# Side-chain swaps in a nanobody against SCY1-like protein 2

The nanobody in these designs covers a largely helical surface of SCY1-like protein 2 from Araneoidea, where aliphatic and aromatic side chains lie alongside acidic ones. All structures and effects described here are expectations from structure prediction, not measurements, and real binding may differ.

The target, possibly a single domain of the protein: MQIKFFMEPAVHALQYLDVIQMKDSTHKSHFYHSLQGTLFSIPKKLWFQHVLPSLKTELQSPEVLAAALQPLLFMIEESTVEEYQNEILPVFRTVFSMPKSVQATVTLLENLDIIMKKTPKSDIKADVLPMLYSAFESTTPQIQVTKSY

The starting nanobody: EVQLVESGGGLVRAGGSLRLSCAASLRSSSIKIIRMGWFRQDPGKEREFVAAIIWVGSNTSYPDSVKGRFTISKDNARNAVYLQMNNLKPEDTAVYYCAVLVVDRREREVYVYWGQGTQVTVSS

Modelled complex:
Amino acid sequence: MQIKFFMEPAVHALQYLDVIQMKDSTHKSHFYHSLQGTLFSIPKKLWFQHVLPSLKTELQSPEVLAAALQPLLFMIEESTVEEYQNEILPVFRTVFSMPKSVQATVTLLENLDIIMKKTPKSDIKADVLPMLYSAFESTTPQIQVTKSY
Amino acid sequence: EVQLVESGGGLVRAGGSLRLSCAASLRSSSIKIIRMGWFRQDPGKEREFVAAIIWVGSNTSYPDSVKGRFTISKDNARNAVYLQMNNLKPEDTAVYYCAVLVVDRREREVYVYWGQGTQVTVSS
Repeated sequence: MQIKFFMEPAVHALQYLDVIQMKDSTHKSHFYHSLQGTLFSIPKKLWFQHVLPSLKTELQSPEVLAAALQPLLFMIEESTVEEYQNEILPVFRTVFSMPKSVQATVTLLENLDIIMKKTPKSDIKADVLPMLYSAFESTTPQIQVTKSY
Repeated sequence: EVQLVESGGGLVRAGGSLRLSCAASLRSSSIKIIRMGWFRQDPGKEREFVAAIIWVGSNTSYPDSVKGRFTISKDNARNAVYLQMNNLKPEDTAVYYCAVLVVDRREREVYVYWGQGTQVTVSS
């Protein structure tokens, strides 16, 4: 008998991704938080050929963006610069121009060091820096100003 | 959760220099500094952005009004930023505020904290 390429959790995750569009936002969010742990068991080839294409449409939904960023950022951290720039970055580029919840913004800012390290300088200037300028130079409702007393 | 301590303001003649300092005291290990910078404000006007530096790496940002004259720098180990202001002009007279953009990882929130301000006065 040939041992399957995937552990049981990995098979369930890939099957869930096949029908992700049929799931409600709450179930999707729980799945995405669990998925980053399961990605360790999934071969990188399938990250790029299966996981990432399934996430692409989900990353366009503000309601699930914060949760969907978790597995995406895990893949970025665990990929080489070449793998990131060739396979992941085209999907990731659209995230910076989207409306973002506070939770999505927190997730991006928590991972800023990895993003700054692996992203080409032109993409940093065009997409990453403007996001940071908006968050700092604005008193938007999701950013609380705390007075020093 | 964050306190900012500013220093270095004062009175200086036009053409002179001043160096402002700001140190952030973080009261929780869940706080991550993202960006620090300086703003200034004349009475009755909106706060004006002056300089900022991203905490990871060395990217700096300045408006045209101070570019080439002001330089922001940081000391990550001390959670501090500095503003070197050269060739000062009377129009640089303002209250200068330190600001820090942070993420609170425990509360999952983004905050901007402000210092109390330090007066910079440039005389003719």

Residues are numbered sequentially along each chain, not by an antibody scheme. Each design is built on and compared with the baseline, the best design so far, which is initially the starting nanobody.

## 1. p.Leu101Phe

Leu101, in the binder's CDR3 loop, rests against target Phe136. What happens when it becomes phenylalanine?

The design ranks far lower, and no reliable binding arrangement emerges. Pairing aromatic rings can be favorable, but this rigid ring may not fit the space that leucine occupies.

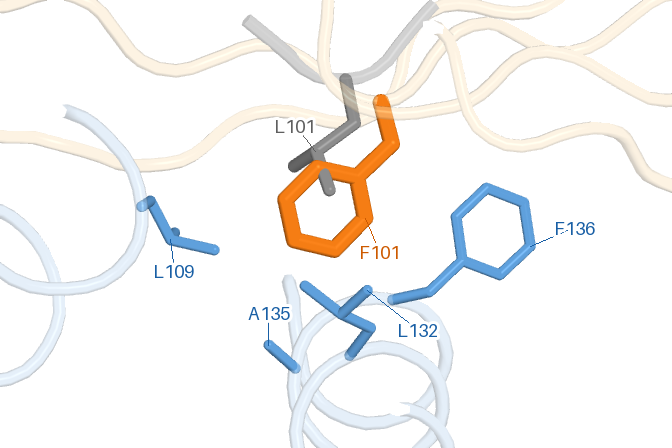
The p.Leu101Phe swap, with the old side chain in gray, the new one in orange, and target Leu109, Leu132, Ala135 and Phe136 in blue. Only one of the repeated predictions is pictured each time, with dashes for its possible hydrogen bonds; the text goes by what most predictions agree on, which may be fewer bonds.

## 2. p.Glu109Asp, p.Val110Asp and p.Tyr111Lys

In CDR3, Glu109 grazes target Val102, Val106 and Gln144, Val110 meets target Leu109 and Ile143, and Tyr111 lies against target Gln144. How does a fully charged stretch fare here?

It comes out far behind in the prediction, with no dependable placement. Aspartate at binder position 110 would face hydrophobic side chains, a plausible cost, though the swaps are not separated.

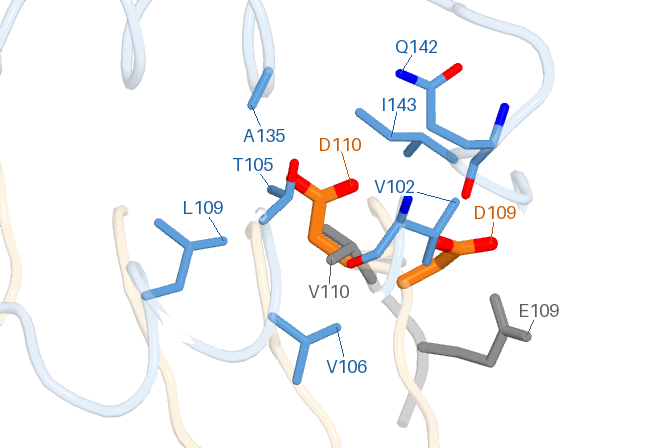
The p.Val110Asp and p.Glu109Asp swaps, laid onto the baseline pose near target Val102, Val106, Leu109 and Ile143.

## 3. p.Glu109Thr

Binder Glu109 only brushes target Val102, Val106 and Gln144. What follows from putting a small, uncharged threonine there?

The swap is predicted to be strongly deleterious, and the complex becomes uncertain. Glutamate's faint contacts do not explain so large an effect.

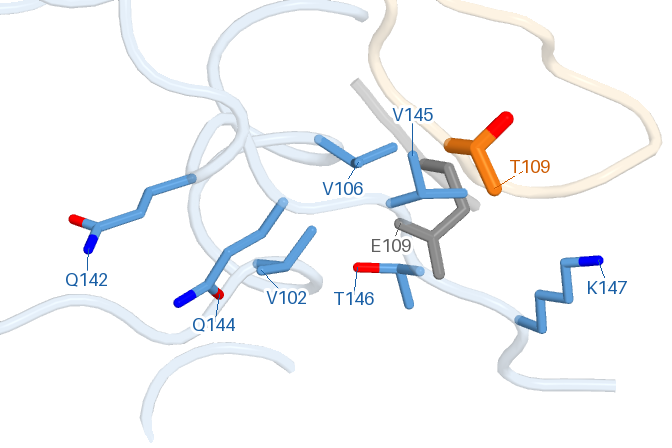
The p.Glu109Thr swap beside target Val102, Val106 and Gln144.

## 4. p.Val110Arg

Binder Val110 sits against target Leu109 and Ile143. How does arginine compare?

It ranks much worse, leaving no trustworthy contacts to inspect. A long, charged side chain probably suits this hydrophobic spot poorly, which also fits the aspartate in design 2.

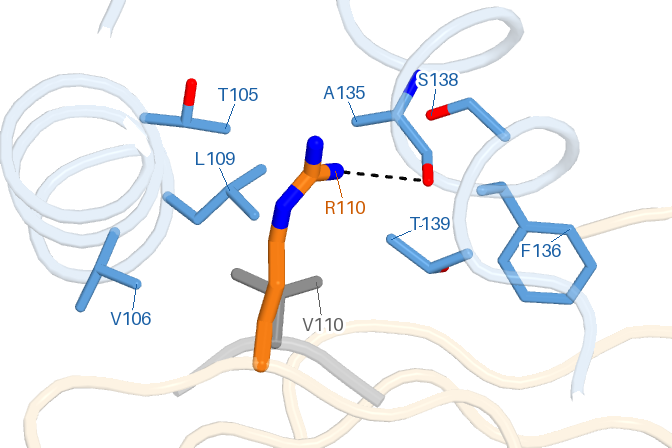
The p.Val110Arg swap with target Val106, Leu109, Ala135 and Phe136.

## 5. p.Ile34Pro, p.Val56Ile and p.Asn59Thr

Ile34 in CDR1 contacts target Leu109. In CDR2, Val56 meets target Asp113, while Asn59 skims target Met116 and Leu129. What do proline, isoleucine and threonine do in their places?

Together they rank far lower, and the binder cannot be placed with confidence. Proline restricts the backbone and removes an amide hydrogen, so it may distort CDR1, but the other swaps could contribute.

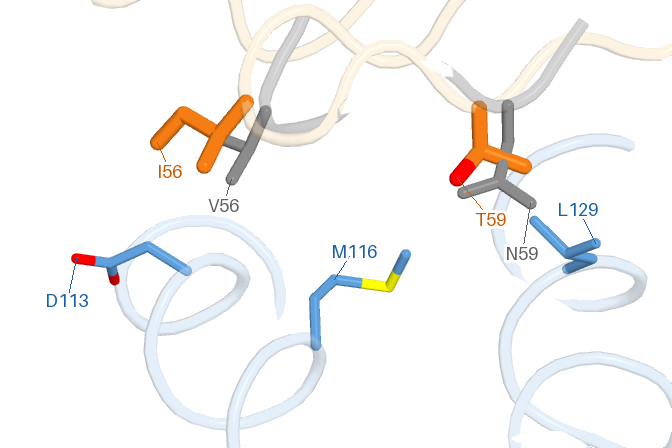
The p.Val56Ile and p.Asn59Thr swaps near target Asp113, Met116 and Leu129.

## 6. p.Ala99Gly, p.Arg105Tyr and p.Val112Gln

Within CDR3, Ala99 touches target Phe136 and Arg105 lies along target Glu110. Binder Val112 lightly brushes target Ala135, Phe136 and Ile143 through Thr146. What comes of changing all three?

The design falls far behind in the prediction, without a credible pose. Glycine may loosen the loop's base, and tyrosine removes a positive charge near an acid, but no single cause is isolated.

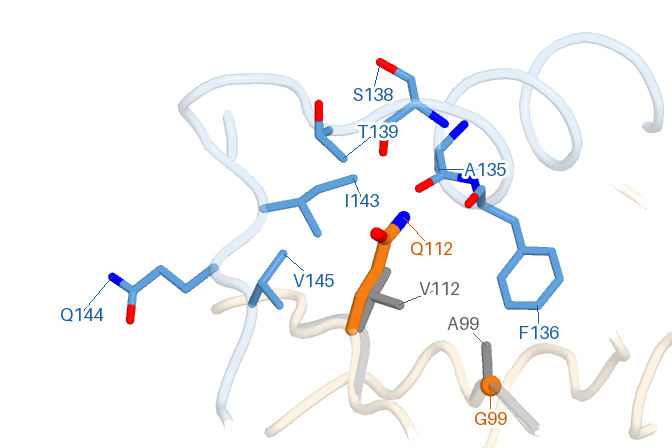
The p.Val112Gln and p.Ala99Gly swaps, laid onto the baseline pose near target Ala135, Phe136 and Ile143.

## 7. p.Val112Arg

Binder Val112 makes only glancing contact around target Phe136 and Ile143. What does arginine do at this position?

It ranks higher and becomes the baseline. Arg112 forms backbone-to-backbone hydrogen bonds with target Lys147 and Tyr149 and also hydrogen-bonds to target Ser148. Elsewhere, binder Ile54 gains target Met116, while binder Ser61 loses target Tyr133. Securing the end of the target chain may help, although backbone bonds do not specifically require arginine.

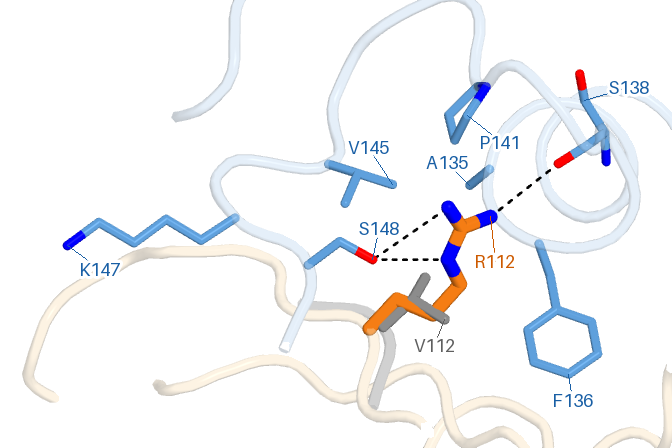
The p.Val112Arg swap with target Phe136, Val145, Lys147 and Ser148.

## 8. p.Ala52Phe, p.Asn59Asp and p.Arg108Lys

In CDR2, Ala52 touches target Phe136 and Asn59 touches target Leu129. Arg108 in CDR3 hydrogen-bonds to target Gln103 and Thr107, leans on Val106 and forms a salt bridge with Glu110. How do phenylalanine, aspartate and lysine compare?

The combination ranks much worse. Phe52 meets target Tyr133, Asp59 stays on target Leu129, and Lys108 keeps target Val106 and the salt bridge but drops the hydrogen bonds. Binder Ala99 also loses target Phe136. Bulk at position 52 may disturb the fit, though it is not tested alone.

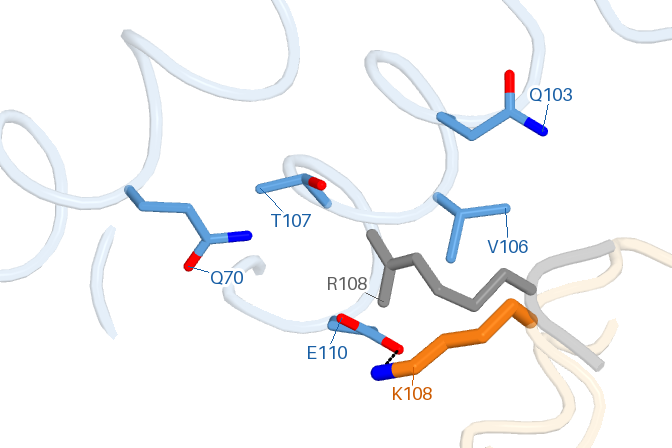
The p.Arg108Lys swap among target Gln103, Val106, Thr107 and Glu110.

## 9. p.Leu101Tyr

Binder Leu101 now contacts target Ala135 and Phe136. What is the effect of tyrosine?

This swap is predicted to be deleterious. Tyr101 reaches target Phe136 and Ile143, but the pose shifts, and binder Phe39 and Ala52 lose Phe136 as binder Ile34 gains it. In these surroundings, the ring seems to fit at its neighbors' expense.

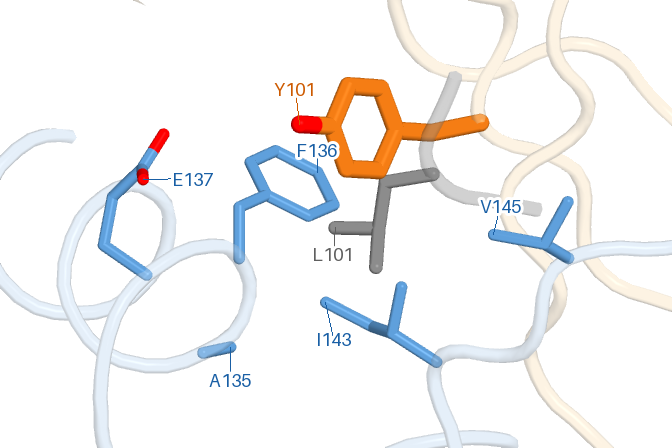
The p.Leu101Tyr swap beside target Ala135, Phe136 and Ile143.

## 10. p.Arg35Phe, p.Leu101Tyr and p.Arg112Thr

Arg35 in CDR1 lies against target Tyr133 and Phe136, binder Leu101 meets target Ala135 and Phe136, and binder Arg112 bonds to target Lys147 through Tyr149. What happens when they become phenylalanine, tyrosine and threonine?

The design comes out ahead in the prediction, and all three swaps enter the baseline. In a shifted pose, Phe35 contacts target Leu132, Tyr133 and Phe136, Tyr101 contacts target Leu109 and Ala135, and Thr112 rests on target Phe136. More complete hydrophobic packing plausibly outweighs the lost hydrogen bonds. Because Tyr101 alone ranks lower, the gain depends on at least one of its companions.

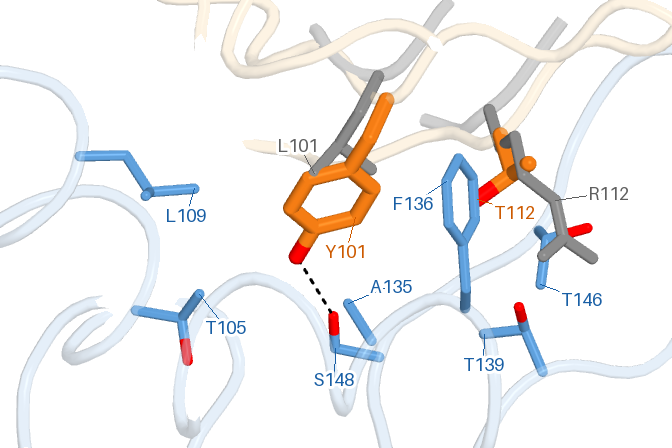
The p.Arg112Thr and p.Leu101Tyr swaps with target Leu109, Ala135, Phe136 and Thr139.

## 11. p.Val103Pro

Val103 in CDR3 nestles against target Val106 and Leu109. How does the similarly sized proline fare?

It ranks far lower, with no reliable model of the complex. Proline's ring probably prevents the backbone shape that presents valine to the target helix.

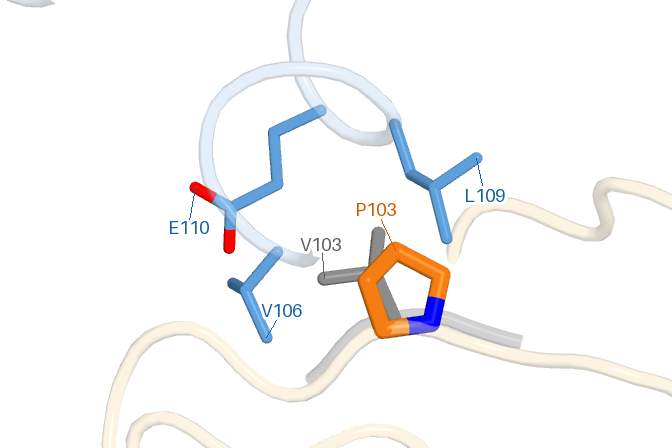
The p.Val103Pro swap near target Val106, Leu109 and Glu110.

## 12. p.Arg108Lys

Binder Arg108 still hydrogen-bonds to target Gln103 and Thr107, touches Val106 and pairs with Glu110. What does lysine do on its own?

The swap is predicted to be beneficial and joins the baseline. Lys108 retains target Val106 and the Glu110 salt bridge while giving up the hydrogen bonds. As the pose shifts, binder Lys32 bonds to the backbone of target Glu110, and framework Phe39 gains target Ile143 and Val145, though some packing elsewhere is lost. Lysine may let the whole binder settle more favorably. The result of design 8 therefore likely reflects its other swaps or its different baseline.

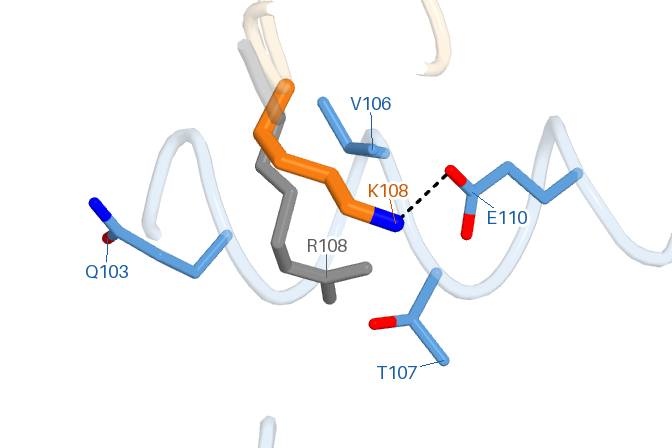
The p.Arg108Lys swap beside target Gln103, Val106, Thr107 and Glu110.

## 13. p.Ile54Val

Ile54 in CDR2 contacts target Leu129, Leu132 and Tyr133. What follows from trimming it by one carbon?

The design ranks much worse. Val54 keeps target Leu132 and Tyr133 but loses Leu129. The pose moves, separating binder Ile34 from target Leu112 and Leu132, and binder Phe39 from target Ile143. Isoleucine's reach may help seat the nanobody.

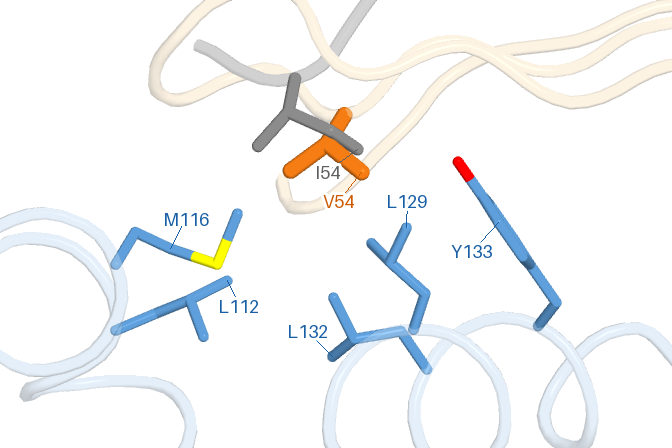
The p.Ile54Val swap with target Leu129, Leu132 and Tyr133.

## 14. p.Ile54Leu

Binder Ile54 spans target Leu129, Leu132 and Tyr133. How does its isomer leucine compare?

Leucine comes out far behind in the prediction. It touches target Met116 and Leu132 in a shifted pose, and binder Ile34 and Phe39 lose the same contacts as in design 13. Both replacements give up target Leu129, suggesting that branching matters as well as size.

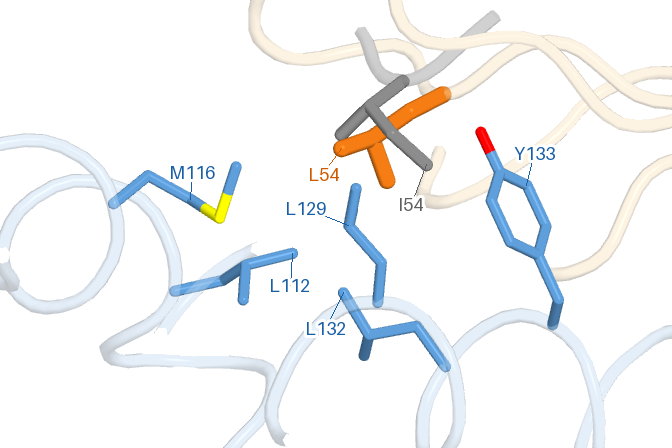
The p.Ile54Leu swap with target Met116, Leu129, Leu132 and Tyr133.

## 15. p.Lys32His, p.Tyr101Phe and p.Thr112Met

Lys32 in CDR1 bonds to the backbone of target Leu109 and Glu110 and forms a salt bridge with Asp113. Binder Tyr101 contacts target Leu109, Ala135 and Phe136. Binder Thr112 touches target Phe136 and Thr140 and hydrogen-bonds to Thr139. What do histidine, phenylalanine and methionine bring?

The set is predicted to be strongly deleterious, and the binder's placement becomes uncertain. Each swap removes a charge or a hydroxyl, so lost polar interactions are a plausible cause, with the individual shares unknown.

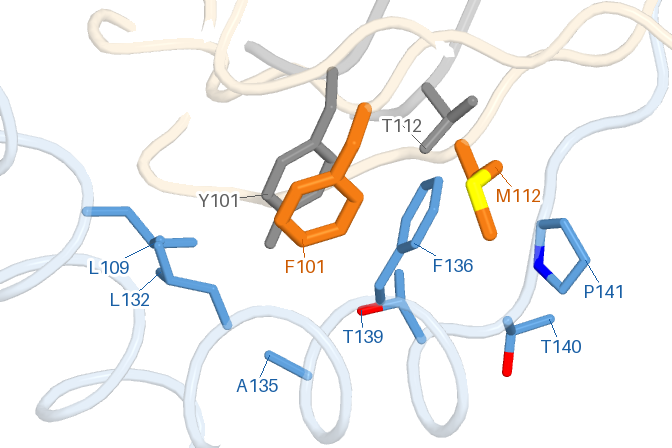
The p.Tyr101Phe and p.Thr112Met swaps near target Leu109, Ala135, Phe136, Thr139 and Thr140.

## 16. p.Tyr101Asp

Binder Tyr101 lies across target Leu109, Ala135 and Phe136. What happens with aspartate?

The design ranks far lower. Asp101 keeps only Phe136, and the shifted pose takes binder Phe39 away from target Ile143 and Val145. A short carboxylate probably covers this nonpolar patch poorly and is costly to remove from water.

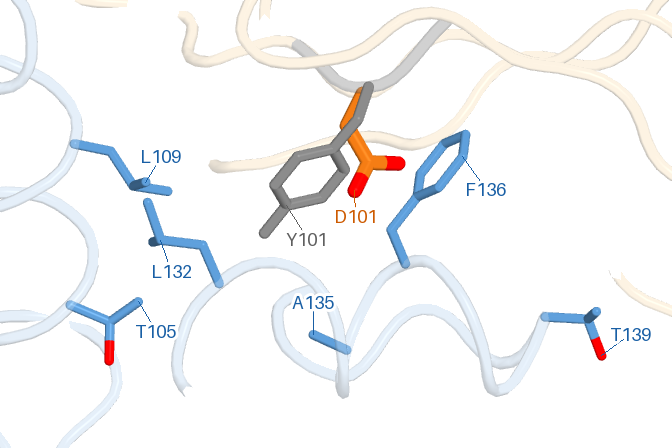
The p.Tyr101Asp swap beside target Leu109, Ala135 and Phe136.

## 17. p.Phe35Trp

Binder Phe35 sits against target Tyr133 and Phe136. How does a larger aromatic ring fare?

Tryptophan ranks much worse. It hydrogen-bonds to the backbone of target Leu132 and keeps Phe136, but loses Tyr133. Binder Phe39 also leaves target Ile143 and Val145 as the pose moves. The new bond apparently cannot repay the disturbed packing.

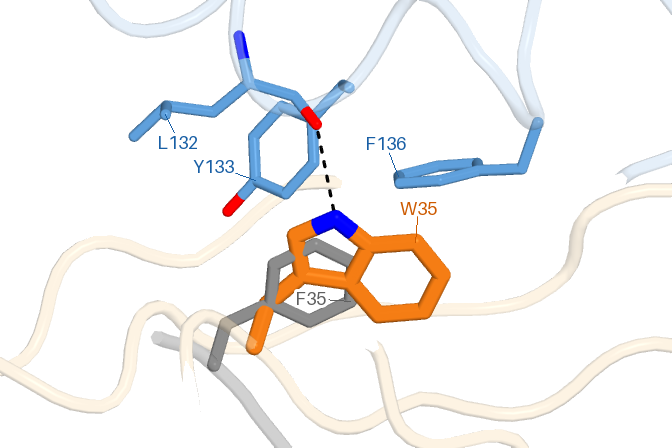
The p.Phe35Trp swap with target Leu132, Tyr133 and Phe136.

## 18. p.Glu109Leu

Binder Glu109 just skims target Val102 and Val106. What does a hydrophobic leucine do beside these valines?

It lands far behind in the prediction. Its contact with them stays marginal, while the pose shifts and binder Ile34 and Phe39 lose packing. As with threonine, local contacts do not explain the result; glutamate may instead support the loop's conformation.

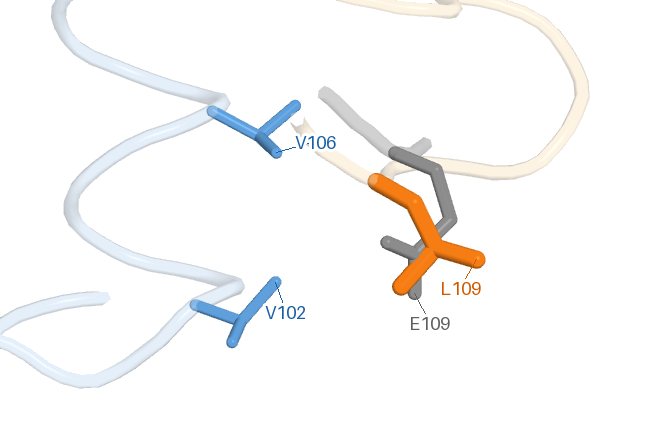
The p.Glu109Leu swap near target Val102 and Val106.

## What this target wants from a binder

Design 12 is the best overall and ranks far higher than the starting nanobody, from which it differs by p.Arg35Phe, p.Leu101Tyr, p.Arg108Lys and p.Val112Thr.

Its sequence: EVQLVESGGGLVRAGGSLRLSCAASLRSSSIKIIFMGWFRQDPGKEREFVAAIIWVGSNTSYPDSVKGRFTISKDNARNAVYLQMNNLKPEDTAVYYCAVYVVDRREKEVYTYWGQGTQVTVSS

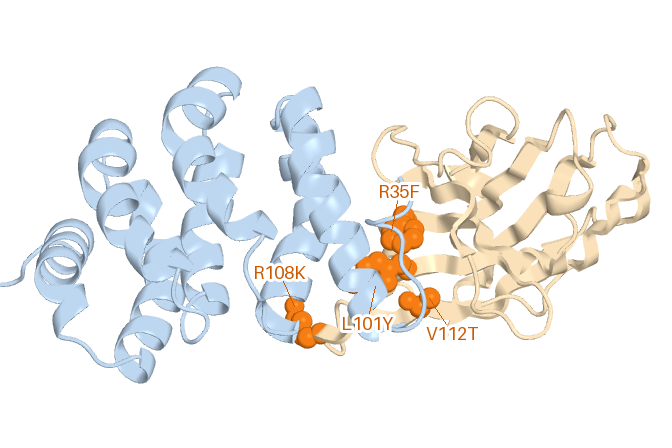
The final complex, with the target in pale blue, the binder in pale orange, and side chains that differ from the start as orange spheres.

The predictions favor a closely fitted hydrophobic center. Binder Phe35, Tyr101 and Thr112, favored as a set, surround target Phe136 together with framework Phe39 and Trp114. Binder Ile34 and Val103 cover target Leu109, while binder position 54 prefers isoleucine's particular shape against target Leu129, Leu132 and Tyr133.

Around that center, they favor positive side chains facing the acids, with binder Lys32 at target Asp113 and binder Arg105 and Lys108 at target Glu110. Small hydroxyl residues add hydrogen bonds, from binder Ser61 to target Tyr133 and from binder Thr112 to target Thr139.

In the binder, the predictions argue against proline at 103, aspartate at 101, arginine at 110, tryptophan at 35, valine or leucine at 54, and replacing Glu109 despite its slight contact. An aromatic ring at 101 is favored only alongside other swaps, so each side chain is best judged together with its neighbors.